Designing a nanobody against ribosomal protein uS17m

The target is uS17m from Schizosaccharomyces, a protein of the small subunit of the mitochondrial ribosome. The site is a largely hydrophobic patch of strands and neighbouring loops, with charged residues around its rim.

Target sequence: MKLNYVGIVISRAMPKTAKVRVAKEKFHPVVKKYVTQYQNYMVQDDLNCNVGDAVTIQPCRPRSATKRFEIIKILSTANRMSPASEISKE

Starting nanobody: QVQLQESGGGLVQPGGSLRLSCAASGSDFSRVFLGWYRQAPGKQREPVAISISEGDTIYAEPVKGRFTISRDNAQNKVYLQMNSLKPEDTAVYYCWLLDYITAEESWGQGTQVTVSS

Predicted starting complex, target first:
């Protein structure tokens, strides 16, 4: 079971660290429907992402008191140069 | 399947303005990230402006103060107002949508913006 979140990199003020704003759905028991909540995570960034990148983060070994997630994939910049080239150049 | 269609690209002189539009079908905007990416010749596709939610936007540094993203959730459209255009803004601009529940991306086919005197 994976606890992966999807978010947008909103800042990179420190080396190898990104702040990622994650959109989550939470079931609200009073109104009996899902609502979106946003939360910021300080994450390990070994992929050198840019502000504005969409990323997937997952739990990792604690890197500091607040840094317990890491970026595992940059969603929006990968493999969009050419669909035909992507297939042939795997 | 979400389908995205861009419009509004073209040739414009430096200092000019263009407004890009993107119409979406097959999804509503209630639970998605929306945005615009661009790809200049020989470069990787890069984010330009991202709408995390209504009123929560992220801009790439080169475009801050010049570009404005907006969304119209009732009509399933997203816009990019581009002012004070420069030659370095020349690129194919792509409308982008990410369903953050499924992690599925959708892309438009792209619209060419050329800034040249």
């Amino acid at each position: 079971m994976k606890l992966n979140y999807v978010g947008i990199v909103i800042s990179r003020a420190m080396p190898k660290t990104a702040k990622v704003r994650v959109a989550k759905e939470k079931f609200h028991p009073v109104v009996k429907k899902y609502v979106t909540q946003y939360q910021n995570y300080m994450v390990q960034d070994d992929l050198n992402c840019n502000v504005g990148d969409a990323v997937t983060i997952q739990p990792c070994r604690p890197r500091s008191a607040t840094k317990r997630f890491e970026i595992i994939k940059i969603l929006s910049t990968a493999n969009r140069m050419s669909p035909a080239s992507e297939i042939s150049k795997e | 399947q979400v389908q995205l269609q861009e419009s509004g690209g073209g040739l414009v002189q430096p200092g000019g303005s263009l407004r890009l539009s993107c119409a979406a079908s097959g999804s509503d905007f209630s639970r998605v990230f929306l945005g615009w990416y661009r790809q200049a010749p020989g470069k990787q596709r890069e984010p330009v402006a991202i709408s995390i939610s209504e009123g929560d936007t992220i801009y790439a540094e080169p475009v801050k103060g010049r570009f404005t993203i907006s969304r119209d959730n009732a009509q399933n459209k997203v816009y990019l107002q581009m002012n004070s255009l420069k030659p370095e803004d020349t690129a194919v601009y792509y409308c982008w949508l990410l369903d953050y529940i499924t992690a599925e991306e959708s892309w438009g086919q792209g619209t060419q913006v050329t800034v040249s005197s």

Every structure and binding outcome here comes from prediction, and nothing has been measured.

At the start, the binder's Phe33 in CDR1 lies over target Val6, Gly7, Ile8 and Ala23. CDR2 covers the target around Ile8, Ile10, Arg21 and Tyr38, while CDR3 reaches from Glu25 and Thr36 to the loop at Leu75 and Ser76. Each step makes replacements in the incumbent, the best binder so far.

Step 1 makes R31L, F33W and D56E: predicted binding deteriorates sharply versus the incumbent. No reliable pose emerges. Leucine cannot keep binder Arg31's salt bridge to target Glu25, and tryptophan may be too bulky for the seat of Phe33, but neither can be separated from the lengthening of Asp56, which pairs with target Arg21.

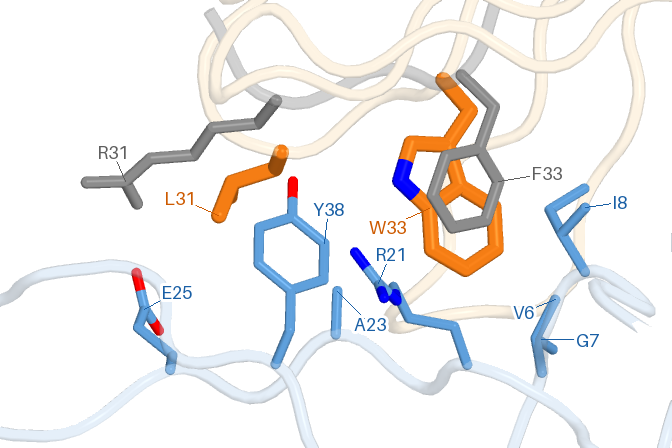
F33W and R31L near target Val6, Ile8, Ala23 and Glu25, with old side chains gray, new ones orange and target residues blue. The close-ups each come from a single predicted structure, whose polar contacts are dashed; the description keeps to bonds found in a majority of the models.

Computationally, the binder carrying Y100W in step 2 binds better than the incumbent, and takes its place. In CDR3, Tyr100 rests on target Val6, Ala23 and Thr36 and hydrogen-bonds to Thr36. Tryptophan gives up that bond but extends the packing to Lys24 and Glu25. The broader ring's coverage is apparently worth more than the hydroxyl.

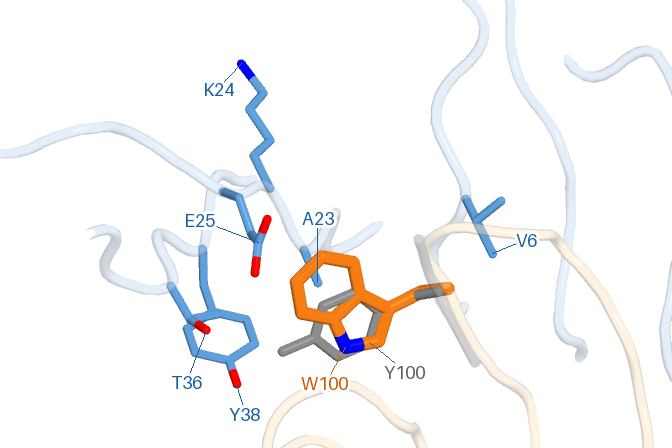
Y100W among target Val6, Ala23, Lys24, Glu25 and Thr36.

Step 3 examines R31I, I50N and L98N. Predicted binding is greatly diminished, and the binder finds no convincing placement. Its Ile50 ordinarily covers target Ile8, and its Leu98 covers Val6 and Leu75, nonpolar surfaces that probably suit asparagine poorly. Isoleucine at binder position 31 also removes the charge facing target Glu25.

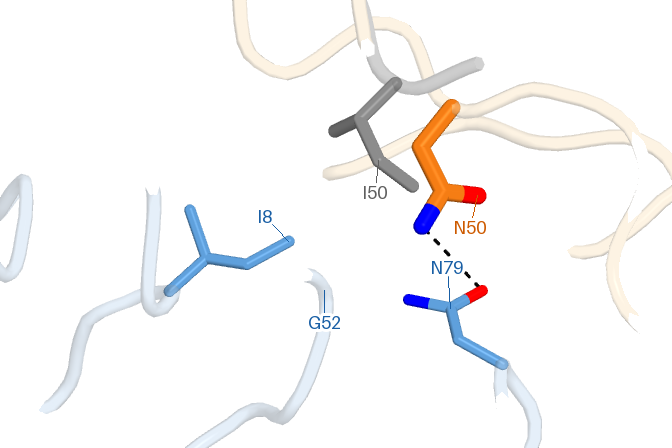
I50N beside target Ile8, Gly52 and Asn79.

Step 4 makes A103S: predicted binding holds steady, and the incumbent stays. This CDR3 alanine only grazes target Val6 and Leu75, and serine grazes Val6 alone. Binder Trp96 loses its contact with target Ser76 at no evident cost.

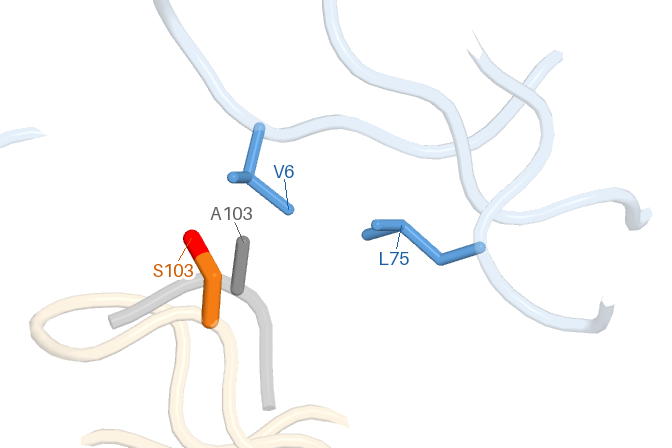
A103S beside target Val6 and Leu75.

Computationally, the binder carrying F33M and S53D in step 5 binds far less well than the incumbent. Its pose is too uncertain to read. Methionine removes the flat ring from the middle of the patch, and aspartate puts a charge where binder Ser53 meets target Tyr38. Either could be responsible.

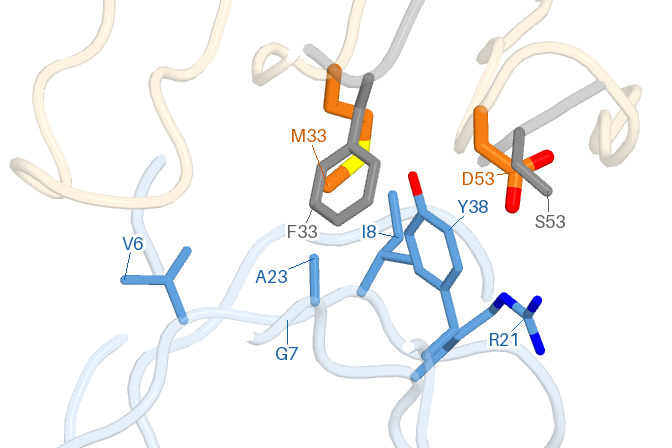
F33M and S53D with target Val6, Ile8, Ala23 and Tyr38.

Step 6 examines I101V and A103D in CDR3. Predicted binding is essentially unaffected, and neither is kept. Binder Asp103 gains a salt bridge to target Lys2 and packs against Val6, but the shorter Val101 draws back from target Glu25, and binder Trp100 loses Val6. The gains and losses may cancel.

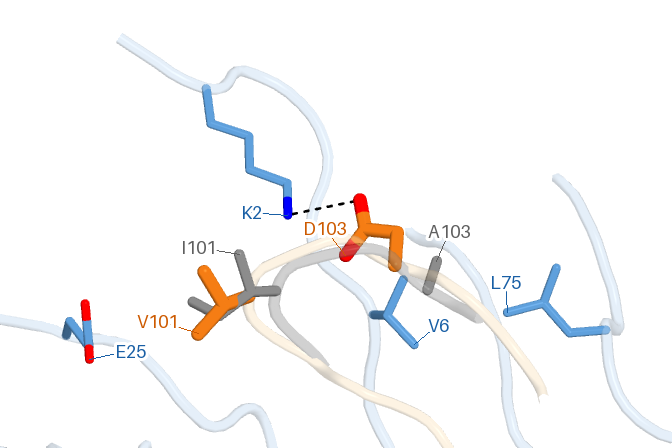
A103D and I101V near target Lys2, Val6 and Glu25.

Step 7 makes I50F, S53L and L98I: modelled binding falls far below the incumbent's. All three positions keep their partners, with binder Phe50 adding target Gly52 and Leu53 adding Thr36, although binder Glu105 slips off target Ser76. These contacts do not explain so large a drop.

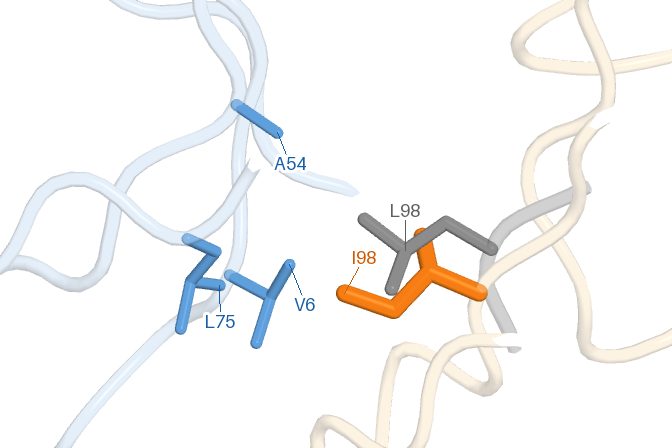
L98I with target Val6, Ala54 and Leu75.

Computationally, the binder carrying I50F and D56E in step 8 compares unfavorably with the incumbent. Glu56 preserves the salt bridge to target Arg21, and Phe50 again meets Ile8 and Gly52. However, binder Ile52, Ile58 and Trp96 lose target Arg21, Ile10 and Ser76, respectively, suggesting that the larger side chains disturb their neighbours.

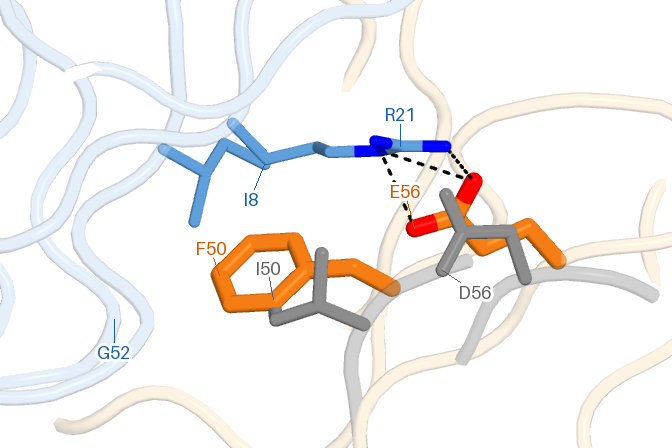
I50F and D56E with target Ile8, Arg21 and Gly52.

Step 9 examines I52H and W96Y. Predicted binding is much weakened. Binder Tyr96 keeps the tryptophan's partners, and His52 hydrogen-bonds to target Arg21 and makes a backbone hydrogen bond with Tyr38. Yet the nanobody shifts, pulling its Phe33 off target Val6 and Gly7. The new polar bonds seem poor compensation for that central packing.

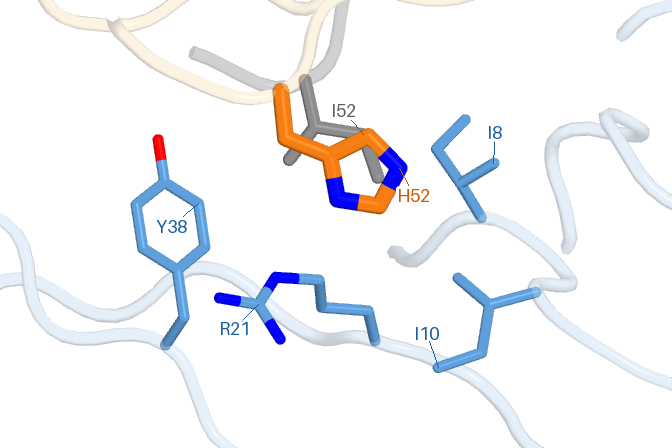
I52H among target Ile8, Ile10, Arg21 and Tyr38.

Step 10 makes F33E and I52W: predicted binding deteriorates severely versus the incumbent, with no trustworthy pose. Glutamate would bury a charge against target Val6 and Ile8, and tryptophan may overfill the space between Ile8, Arg21 and Tyr38.

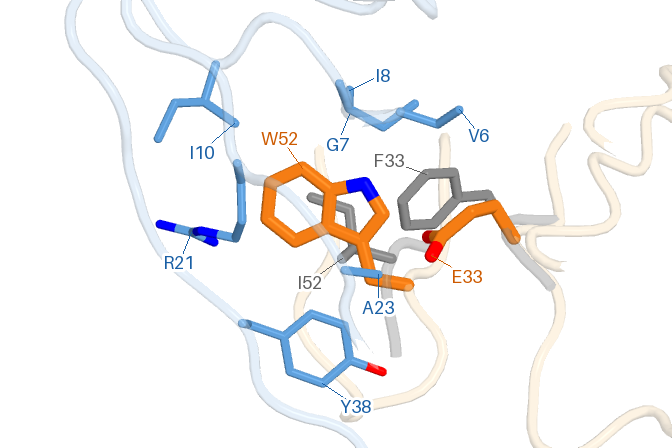
I52W and F33E laid onto the earlier design's pose, near target Val6, Ile8, Arg21 and Tyr38.

Computationally, the binder carrying R31K and I58M in step 11 binds more favorably than the incumbent, and both replacements are carried forward. Lys31 retains the salt bridge to target Glu25 and also packs against it, while Met58 in CDR2 takes over the contact with target Ile10. Binder Ile50 trades target Ile8 for Gly52, and some framework packing is lost. Which replacement supplies the gain is unresolved.

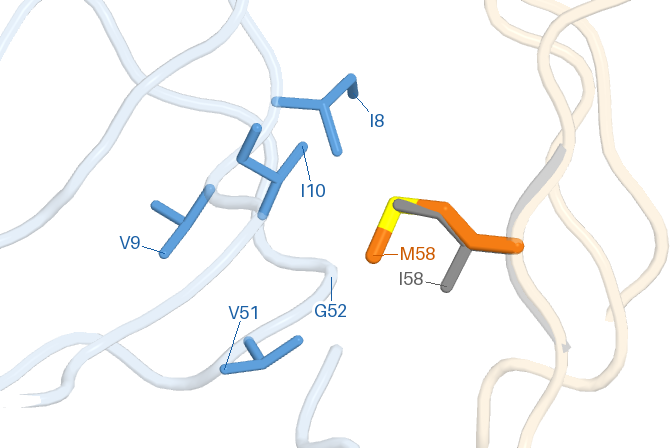
I58M near target Ile8, Ile10 and Val51, with the old binder laid onto the new pose.

Step 12 examines M58D and Y59W. Predicted binding is diminished. Binder Asp58 only brushes target Val9, Ile10 and Val51, and Trp59 makes no lasting contact at an already marginal position. Exchanging the hydrophobic cover on Ile10 for a charge is the likelier cause.

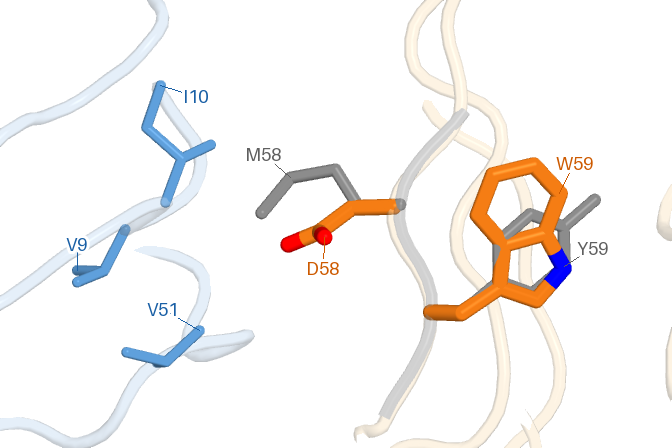
M58D and Y59W near target Val9, Ile10 and Val51, with the old binder laid onto the new pose.

Step 13 makes F33Y, I52V and I101A: predicted binding is level with the incumbent, which stays. Binder Tyr33 preserves the ring's packing and adds hydrogen bonds to the target backbone at Val6 and Ala23. Binder Val52 keeps the isoleucine's partners, and position 101 is peripheral before and after. Conservative changes appear to be tolerated here.

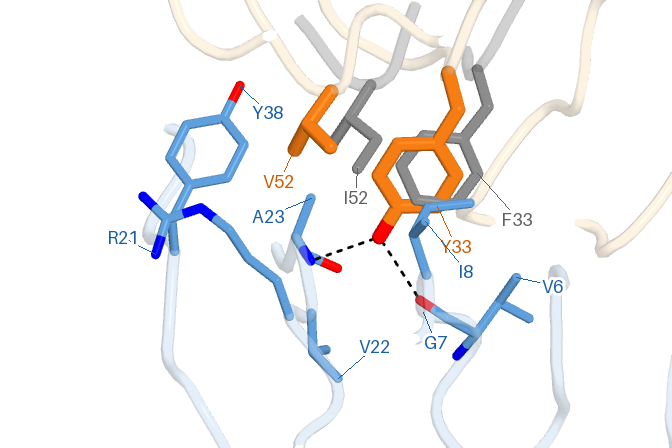
F33Y and I52V with target Val6, Ile8, Arg21, Ala23 and Tyr38.

Computationally, the binder carrying G55E in step 14 binds comparably to the incumbent and is not adopted. Neither residue at this CDR2 position engages the target consistently. Nearby, binder Thr57 and Met58 pick up contacts along target Ser82 to Ala84, without apparent benefit.

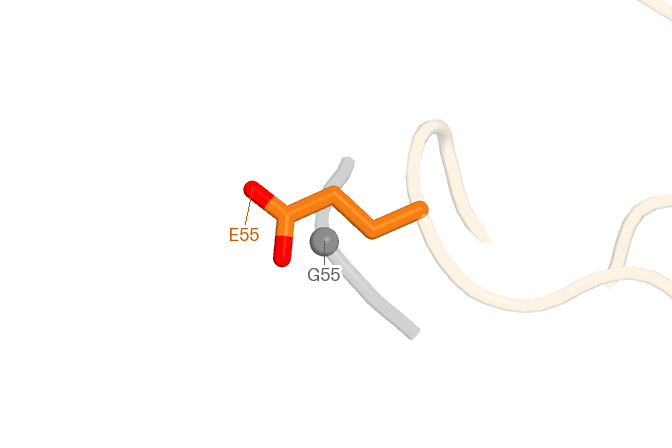
G55E, with no target residue near enough to draw.

Step 15 examines S30D, K31Y and W100Y. Predicted binding is strongly diminished. The pose moves, binder Tyr31 offers target Glu25 a hydrogen bond in place of a salt bridge, and Tyr100 fails to reach Lys24 and Glu25. Binder position 30 still only skims target Thr36, so the weaker hold around Glu25 is the more plausible explanation.

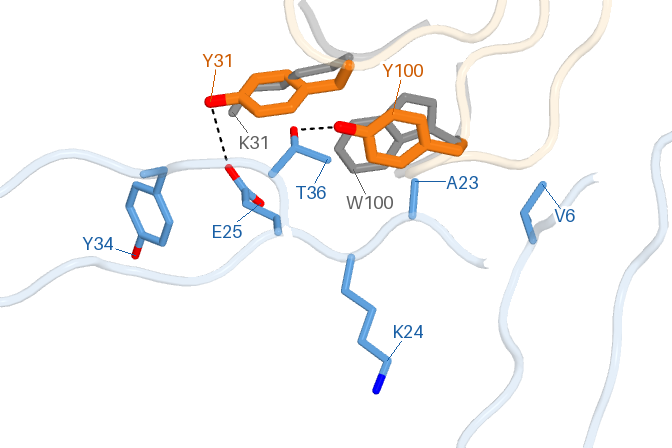
W100Y and K31Y with target Val6, Ala23, Lys24, Glu25 and Thr36.

Step 16 makes S30D, D99N and E105S: predicted binding improves, giving a new incumbent. In CDR3, Glu105 lies loosely by target Leu75 and Ser76, whereas Ser105 hydrogen-bonds to the Leu75 backbone. The pose adjusts, bringing binder Ile50 and Met58 onto target Ile8, and Trp96 onto Ser76. Binder Asp30 and Asn99 have no stable partners, which points to the serine, though it is not tested alone.

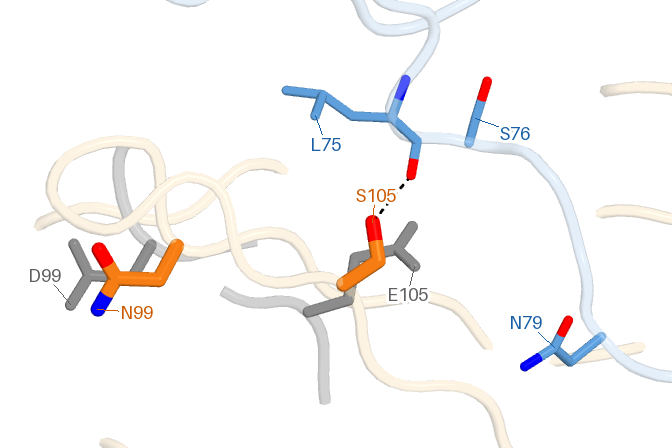
E105S and D99N near target Leu75, Ser76 and Asn79.

Computationally, the binder carrying K31R, F33T and I52V in step 17 binds far worse than the incumbent. Arg31 keeps the salt bridge, but in a shifted pose Thr33 holds only target Ile8, and Val52 only Arg21. Since valine is tolerated alongside Tyr33 in step 13, loss of the aromatic ring is the main suspect.

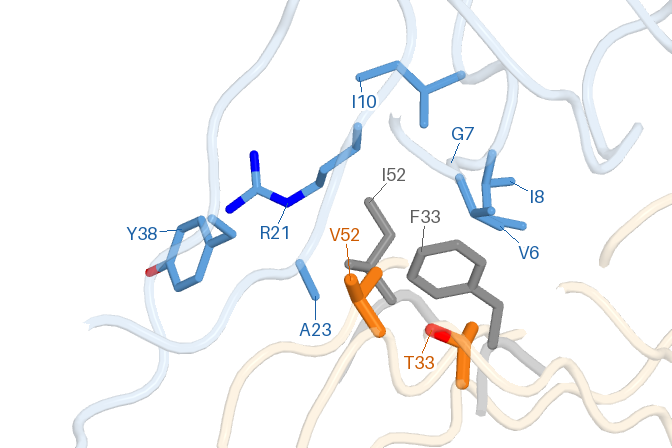
F33T and I52V among target Val6, Ile8, Arg21, Ala23 and Tyr38.

Step 18 examines W100I. Predicted binding is reduced by it. Of the tryptophan's broad footprint, from target Val6 across to Glu25 and Thr36, isoleucine retains only Ala23, and the binder shifts. Hydrophobicity alone seems insufficient without the ring's reach.

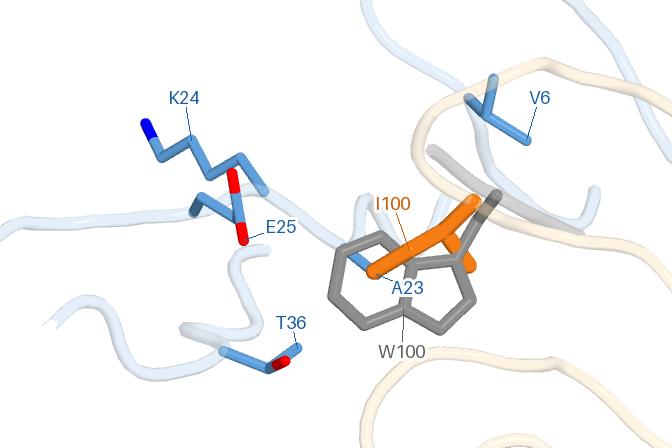
W100I with target Val6, Ala23, Lys24, Glu25 and Thr36.

The best design overall is that of step 16, carrying S30D, R31K, I58M, D99N, Y100W and E105S. It is predicted to bind far better than the starting nanobody, with moderate confidence in the modelled interface.

Final sequence: QVQLQESGGGLVQPGGSLRLSCAASGSDFDKVFLGWYRQAPGKQREPVAISISEGDTMYAEPVKGRFTISRDNAQNKVYLQMNSLKPEDTAVYYCWLLNWITAESSWGQGTQVTVSS

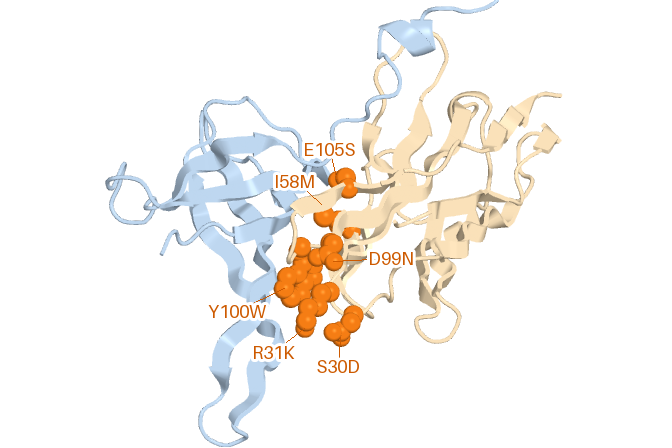
The final complex, with the target pale blue, the binder pale orange and side chains that differ from the start as orange spheres.

The predictions favor a binder anchored by aromatic rings: phenylalanine or tyrosine at position 33 over target Val6, Gly7, Ile8 and Ala23, and tryptophan at 100 spreading toward Lys24, Glu25 and Thr36. The tryptophan has the cleanest support, because single replacements isolate it. Around these anchors they favor moderately sized nonpolar side chains, such as binder Ile50, Ile52 and Met58 over target Ile8 and Ile10, and Leu98 against Leu75, with binder Trp96 retained alongside. At the rim, the preferred design pairs its Lys31 with target Glu25, its Asp56 with Arg21, and its small, polar Ser105 with the Leu75 backbone.

The predictions disfavor designs that lose the ring at 33 or the positive charge at 31, put polar or charged groups on the hydrophobic patch, or crowd positions 50 and 52 with aromatics, although these lessons rest on combined replacements. The changes tried at binder positions 55, 101 and 103 make little difference to predicted binding.